# Designing a minibinder against ribosomal protein eS17

The binder covered a mostly helical surface of small ribosomal subunit protein eS17 from the TACK group of archaea. There, aromatic side chains surround a shallow patch of alanine and glycine, with several arginines along the rim. All structures and outcomes below were computed from a structural model, and none was verified by measurement.

Target sequence: MARLRMIAEELLRRYPDRFTTDFEHNKRALEELVEAESKYVRNALAGYITRYMRRISAAAEAASPSEPGEEAGGSEAGAAST

Starting binder, 82 residues: QSLWEKIFDEQSDEELDVFFKRVDEIISYLKENGHPISPDHAVKIAYGMFKVARRGGSIGLDDVEIFLLEEDIDEFLEEIAN

Structure prediction before any mutation:
Amino acid sequence: MARLRMIAEELLRRYPDRFTTDFEHNKRALEELVEAESKYVRNALAGYITRYMRRISAAAEAASPSEPGEEAGGSEAGAAST
Amino acid sequence: QSLWEKIFDEQSDEELDVFFKRVDEIISYLKENGHPISPDHAVKIAYGMFKVARRGGSIGLDDVEIFLLEEDIDEFLEEIAN
Repeated sequence: MARLRMIAEELLRRYPDRFTTDFEHNKRALEELVEAESKYVRNALAGYITRYMRRISAAAEAASPSEPGEEAGGSEAGAAST
Repeated sequence: QSLWEKIFDEQSDEELDVFFKRVDEIISYLKENGHPISPDHAVKIAYGMFKVARRGGSIGLDDVEIFLLEEDIDEFLEEIAN
């Protein structure tokens, strides 16, 4: 799993605005970004990236629980891409 | 919630390293014994083994053939989810 983690972290570094907290969205993005990998590897990457995105979203919420919507809005503009 | 989301939500990084190694072992074991399966099916089996281990039980690779009956594995996973 160290290689899976390394690939996921490189993708997050290179394409930080292509991923969200939504698993299905991240799975679709990975179909474009890592087409050469198997479906199994892409699903595993999607799981890792989704958990990572949810963890940083939860950490941001804990830091400013009184103003959750404004932080998410700014993030959404940077994360969403079609 | 997809199975992949549950897998990553319920396990630490160390547990995930063991989990994916287990998936590879299941595929190899069953292929050598004349029962090649998809990685998606192997993931379901590995997740079932993980849930049993959390309850203090153990399922060895020689017992994995019980899960080849897909209707049984789906029922088993539903029972563990409760």

Each candidate was made from, and compared with, the parent sequence, meaning the best design up to that point. Edits always refer to the binder.

## The first helix and its surroundings

With E5D+F8L, the binder was expected to bind much less tightly. In the parent, Glu5 of helix 1 had touched target Phe23 and formed a salt bridge with target Arg54, while binder Phe8 lay across target Ala44, Gly47, Tyr48 and Arg51. The candidate could not be placed reliably on the target. Both replacements were smaller and may have fallen short of their partners.

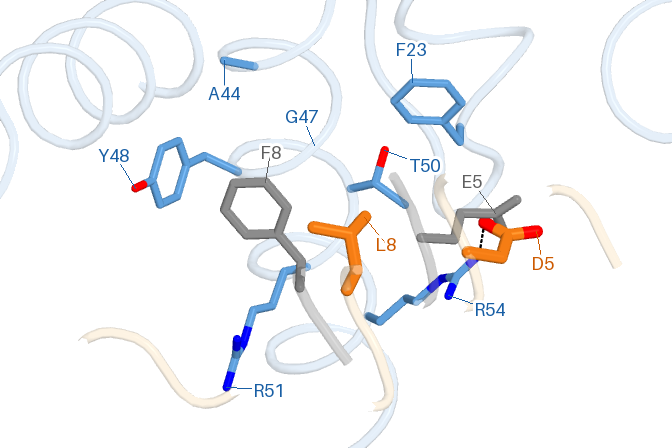
E5D+F8L near target Phe23, Tyr48, Arg51 and Arg54, with old side chains gray, new ones orange and target residues blue. Each close-up shows one of several predicted models, with close polar atoms joined by dashes; the description keeps to bonds found in a majority of the models.

For S2A+F8W, predicted affinity fell far below that of the parent sequence. Binder Ser2, in the N-terminal loop, had rested against target Phe23, and the second edit enlarged the ring over target Ala44 and Gly47. No dependable binding arrangement emerged, so neither edit could be singled out.

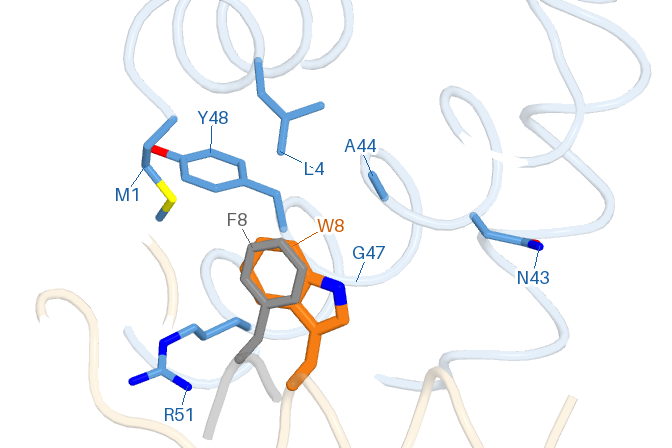
F8W with target Ala44, Gly47, Tyr48 and Arg51.

The Q1D+D17I candidate was modelled as a looser binder than its parent. Binder Gln1 had grazed target Arg54, whereas aspartate there sat near the like charge of target Glu24. In helix 2, isoleucine kept Asp17's contact with target Met1 but lost its salt bridge to target Arg5. Either electrostatic change could have contributed.

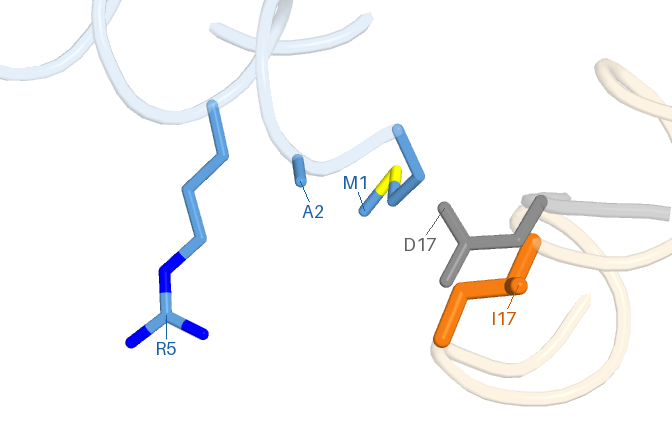
D17I with target Met1, Ala2 and Arg5.

## Helix 3 and the hydrophobic face

With G48A, the binder was expected to bind more tightly. Neither glycine nor alanine at this position in helix 3 made a persistent target contact, so the interface offered no direct explanation. Alanine favors helices more than glycine does and may have steadied the fold. G48A was carried forward.

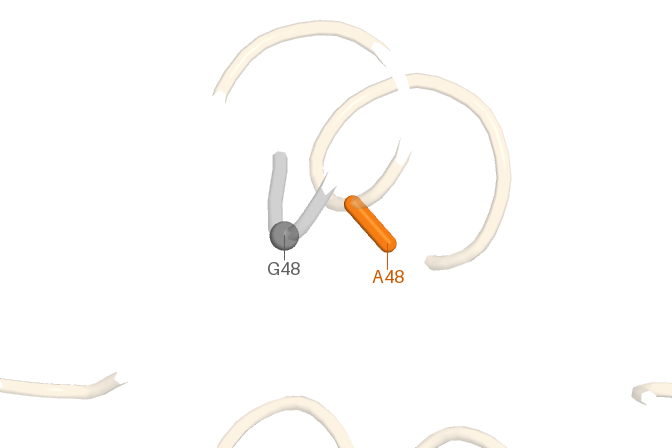
G48A, with no target residue close enough to be drawn.

Predicted affinity dropped sharply with S2Q+F8H. Binder Ser2 had only brushed target Phe23, but binder Phe8 had covered the patch around target Gly47 and hydrogen-bonded to target Arg51 through its backbone. The candidate's placement was uncertain. The smaller, more polar histidine ring may have suited that patch poorly, although it was not tested alone.

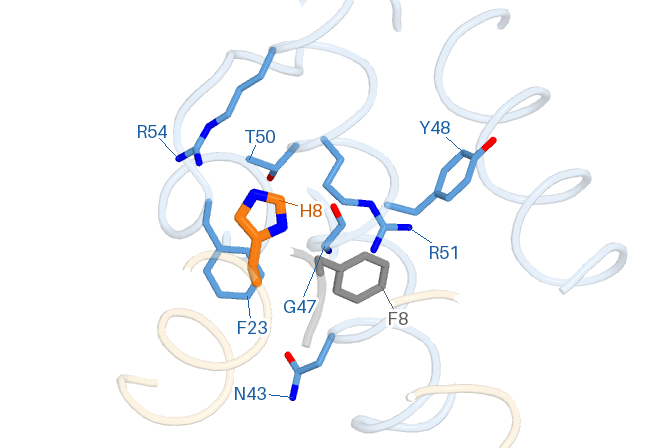
F8H with target Gly47, Tyr48 and Arg51.

V23A gave a far looser binder in the model. Binder Val23, in helix 2, had leaned against target Tyr40, and alanine made no lasting contact with the target. As the only edit, it suggested that the valine's extra nonpolar bulk mattered beside this ring.

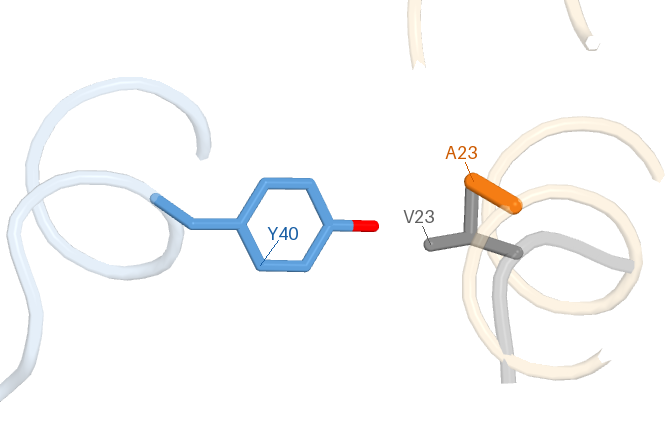
V23A with target Tyr40.

With W4L+F20G, binding was expected to be much weaker. Binder Trp4 in helix 1 had contacted target Phe23, Tyr40, Asn43 and Ala44, and binder Phe20 in helix 2 had nestled among target Leu4, Tyr40, Ala44 and Tyr48. The model found no reliable complex. Losing both rings probably removed much of the buried surface, and glycine may also have loosened helix 2.

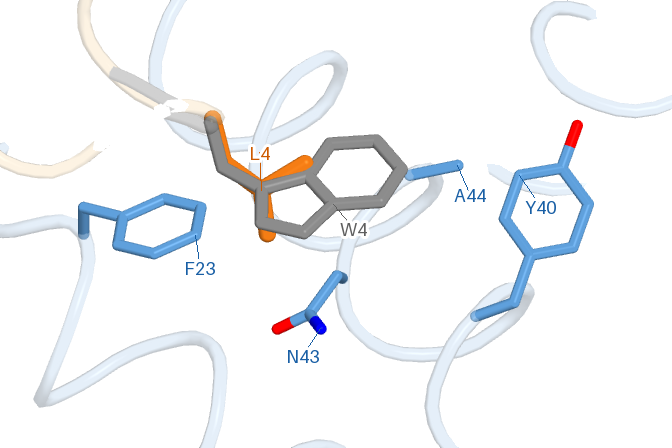
W4L, laid onto the earlier design's pose, with target Phe23, Tyr40, Asn43 and Ala44.

For F8W+L16I, predicted affinity was lower than the parent's. Tryptophan kept the contacts of binder Phe8, including the backbone hydrogen bond, so a larger ring could be accommodated in this candidate. Binder Leu16 in helix 2 had lain against target Tyr48 and Arg51, while isoleucine only skimmed target Met1 and Arg51. That lost packing may explain the decline, though the tryptophan could have contributed.

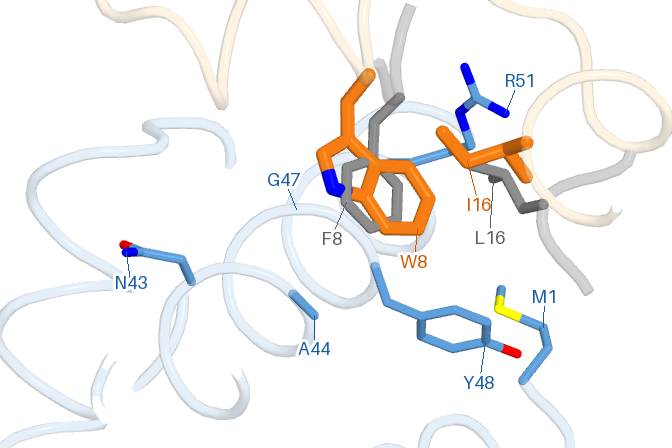
F8W+L16I with target Met1, Ala44, Gly47, Tyr48 and Arg51.

## The rim and neighboring contacts

The E5M+P39V candidate was predicted to bind far more loosely. Methionine kept binder Glu5's contact with target Phe23, added one with target Thr50 and removed a like charge near target Glu24. Valine touched target Tyr40, as binder Pro39 in helix 3 had. These contacts did not explain the loss.

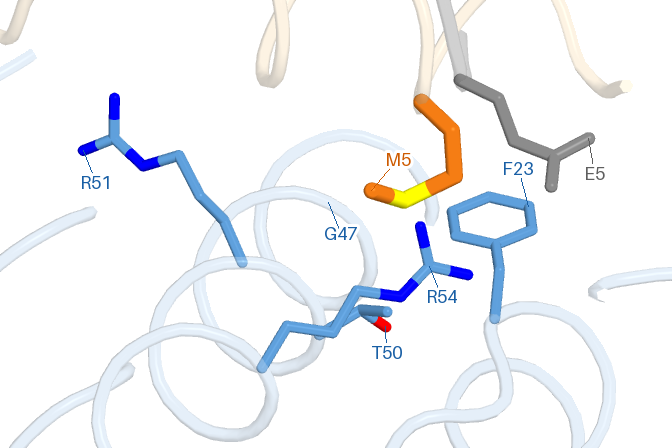
E5M with target Phe23, Thr50 and Arg54.

With S12N+D17E, the binder was expected to hold the target much less tightly. Binder loop position 12 remained in marginal contact with target Arg51. Binder Asp17 had formed a salt bridge with target Arg5 and a hydrogen bond with target Tyr48, but glutamate made neither and merely brushed target Met1 and Ala2. Side-chain length therefore appeared to matter as well as charge.

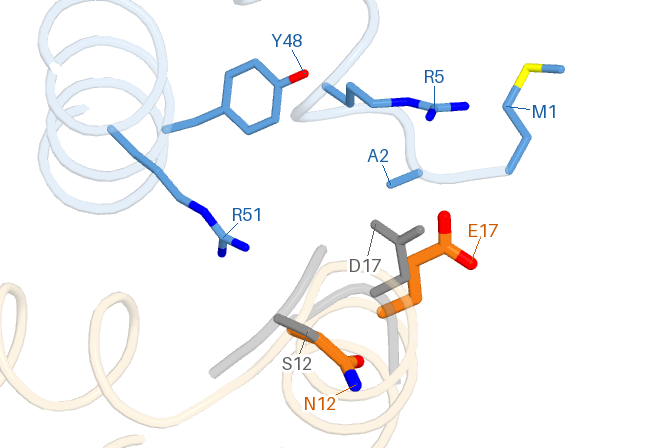
S12N+D17E with target Met1, Arg5, Tyr48 and Arg51.

Predicted affinity fell steeply with F8L alone. Binder Phe8 had spanned target Ala44, Gly47, Tyr48 and Arg51, and with leucine the complex could not be modelled with confidence. Hydrophobicity alone seemed insufficient, probably because a broad, flat ring covers the exposed helix surface at a glycine better than a branched chain does.

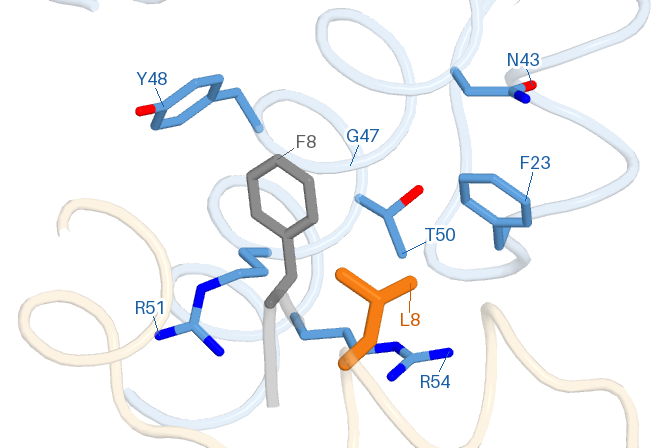
F8L with target Gly47, Tyr48 and Arg51.

Q11M+E75A produced a tighter binder in the model. Binder loop position 11 hydrogen-bonded to target Arg51 through its backbone both before and after, and binder position 75 in helix 5 had no stable target contact in either form. The contacts did not account for the gain or show which edit caused it. Both were carried forward.

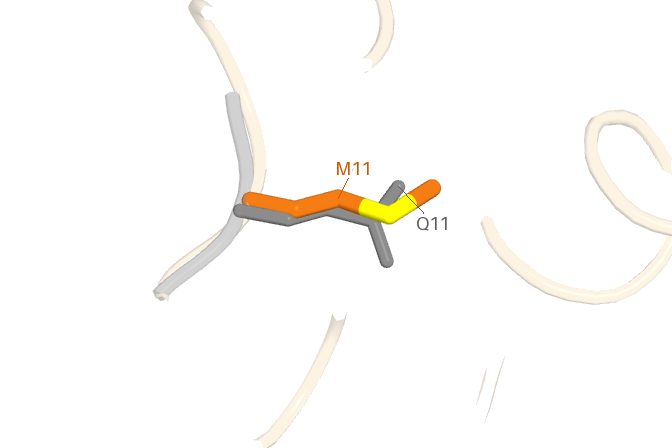
Q11M, with no target residue close enough to be drawn.

With D13N+P39S, the binder was expected to bind less tightly. Binder Asp13 in helix 2 had formed salt bridges with target Arg51 and Arg55, whereas neutral asparagine hydrogen-bonded to Arg51 and touched target Arg5. Serine kept binder Pro39's contact with target Tyr40.

Elsewhere, binder Leu16 lost contact with target Arg51, while binder Glu5 and Asp40 gained salt bridges to target Arg54 and Lys39, respectively. These new pairs apparently did not compensate.

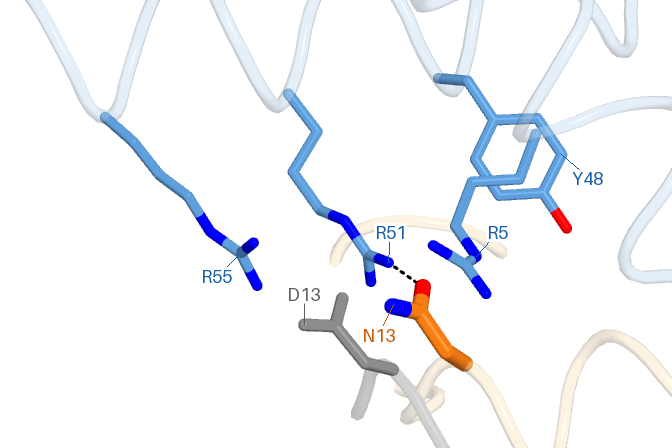
D13N with target Arg5, Tyr48, Arg51 and Arg55.

## Around target Tyr40 and Arg51

For V43W+E78R, predicted affinity rose above that of the parent sequence. Tryptophan in helix 3 contacted target Tyr40, as valine had, and binder Asp40 gained a hydrogen bond to that tyrosine's backbone. Binder position 78 in helix 5 had no consistent target contact before or after. The larger ring may have seated helix 3 better, but its effect was not isolated. Both edits were carried forward.

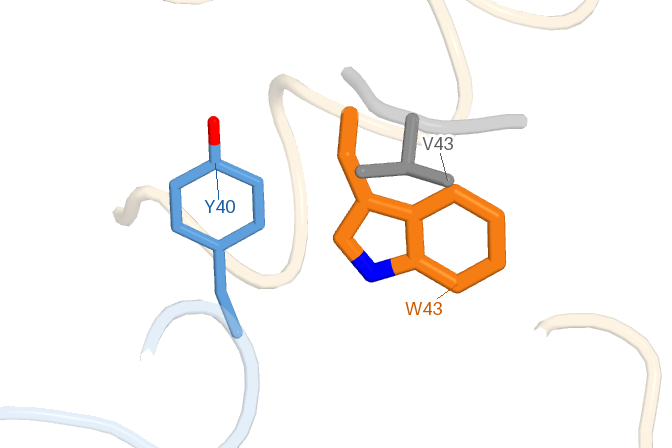
V43W with target Tyr40.

The F8H+W43V candidate was modelled as a much looser binder. It removed the phenyl ring over target Ala44, Gly47 and Tyr48 along with the tryptophan against target Tyr40, and no trustworthy complex resulted. The outcome matched that of the earlier histidine variant, although the edits could not be separated.

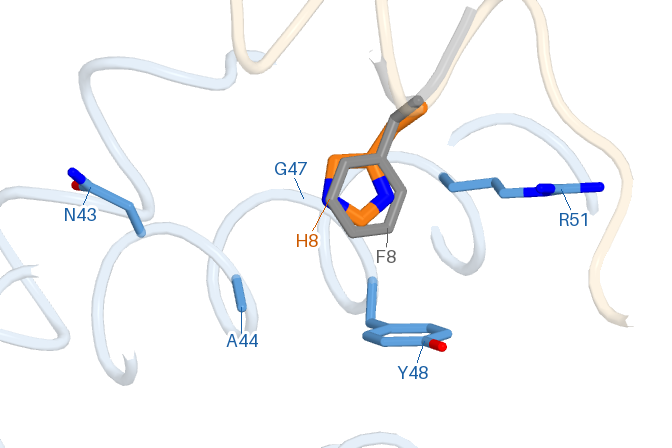
F8H with target Ala44, Gly47, Tyr48 and Arg51.

With M11E+V23L, binding was expected to be far weaker. Binder Met11 had made a backbone hydrogen bond to target Arg51, and binder Val23 had touched target Tyr40. The candidate's position on the target was unresolved. Leucine may have fitted poorly in the valine's space, but the new charge could also have been responsible.

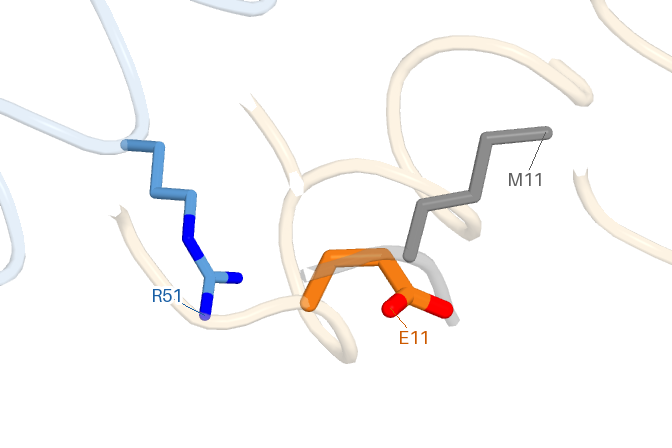
M11E with target Arg51.

Predicted affinity declined with D13F. Phenylalanine spread across target Arg5, Tyr48, Arg51, Tyr52 and Arg55, but the salt bridges from binder Asp13 to Arg51 and Arg55 were gone, as was binder Leu16's contact with Arg51. Together with the asparagine variant, this suggested that negative charge served this arginine-rich site better than broader contact did.

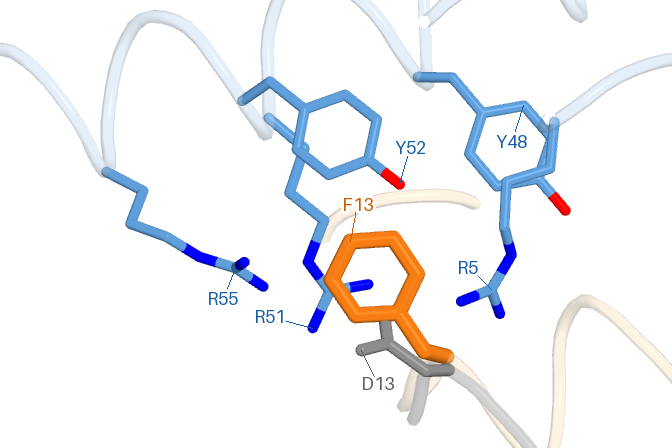
D13F with target Arg5, Tyr48, Arg51, Tyr52 and Arg55.

W43V+V64A gave a much looser binder in the model. Valine at binder position 43 still touched target Tyr40, but binder Asp40 exchanged its hydrogen bond to that residue's backbone for a salt bridge with target Lys39. Binder Leu16 also lost contact with target Tyr48. These shifts were consistent with tryptophan helping to seat the binder. However, binder position 64 in helix 4 made no regular target contact, and shrinking it may have disturbed the fold.

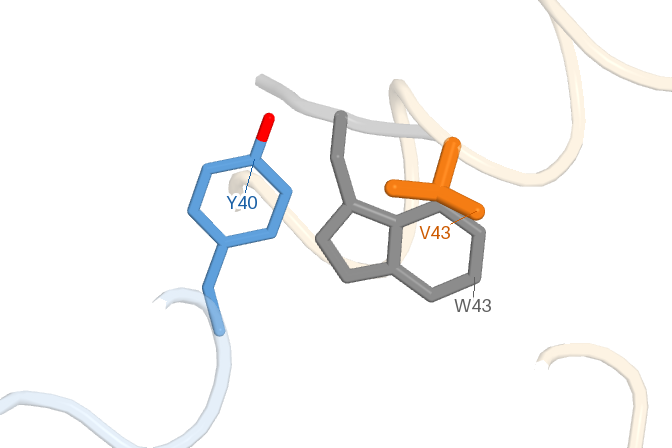
W43V with target Tyr40.

With V23L+D24R, the binder was expected to bind far less tightly. Binder Val23 had abutted target Tyr40, while neighboring Asp24 had only grazed target Met1. No reliable arrangement was found. Both leucine variants carried another edit, but alongside V23A they hinted that position 23 needed a closely matched size.

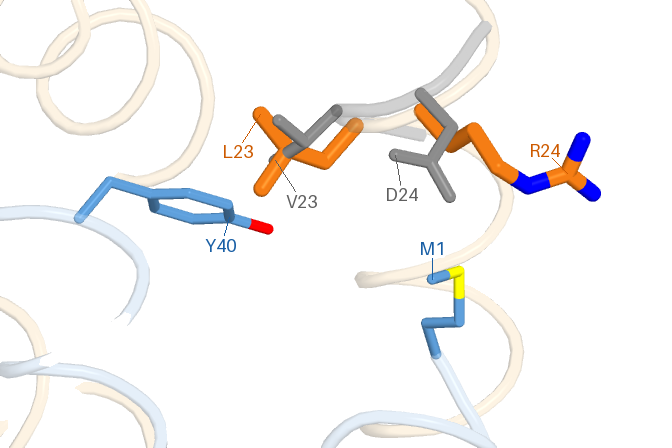
V23L+D24R, laid onto the earlier design's pose, with target Met1 and Tyr40.

## The resulting design

The best design combined Q11M, V43W, G48A, E75A and E78R. It was predicted to bind far more tightly than the starting binder, and its interface was modelled with confidence.

Final sequence: QSLWEKIFDEMSDEELDVFFKRVDEIISYLKENGHPISPDHAWKIAYAMFKVARRGGSIGLDDVEIFLLEEDIDAFLREIAN

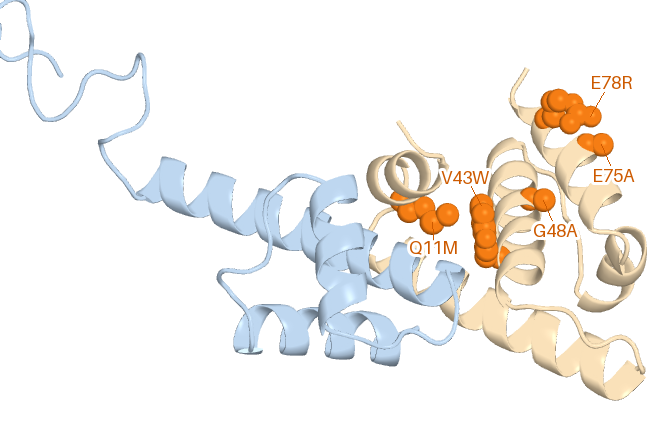
The whole final complex, with the target pale blue, the binder pale orange and side chains that differ from the start as orange spheres.

## What the target wants from a binder

The predictions favored an aromatic center. Binder Phe8 covered target Ala44, Gly47 and Tyr48, and had the clearest support from a single edit. Binder Trp4 and Phe20, changed only together, extended the nonpolar face toward target Phe23 and Leu4, with binder Leu16 against target Tyr48 and Arg51. Around target Tyr40, the preferred binder residues were a compact Val23, Pro39 and a large Trp43, with Asp40 bonding to the target backbone.

At the rim, the predictions favored short acidic side chains: binder Asp13 for target Arg51 and Arg55, and binder Asp17 for target Arg5. Away from the interface, they favored alanine over glycine at binder position 48.

Changes to avoid, by the same predictions, were shrinking the central aromatics, resizing Val23, removing the charge at position 13 or 17, and lengthening Asp17. Additional contacts did not by themselves improve predicted affinity.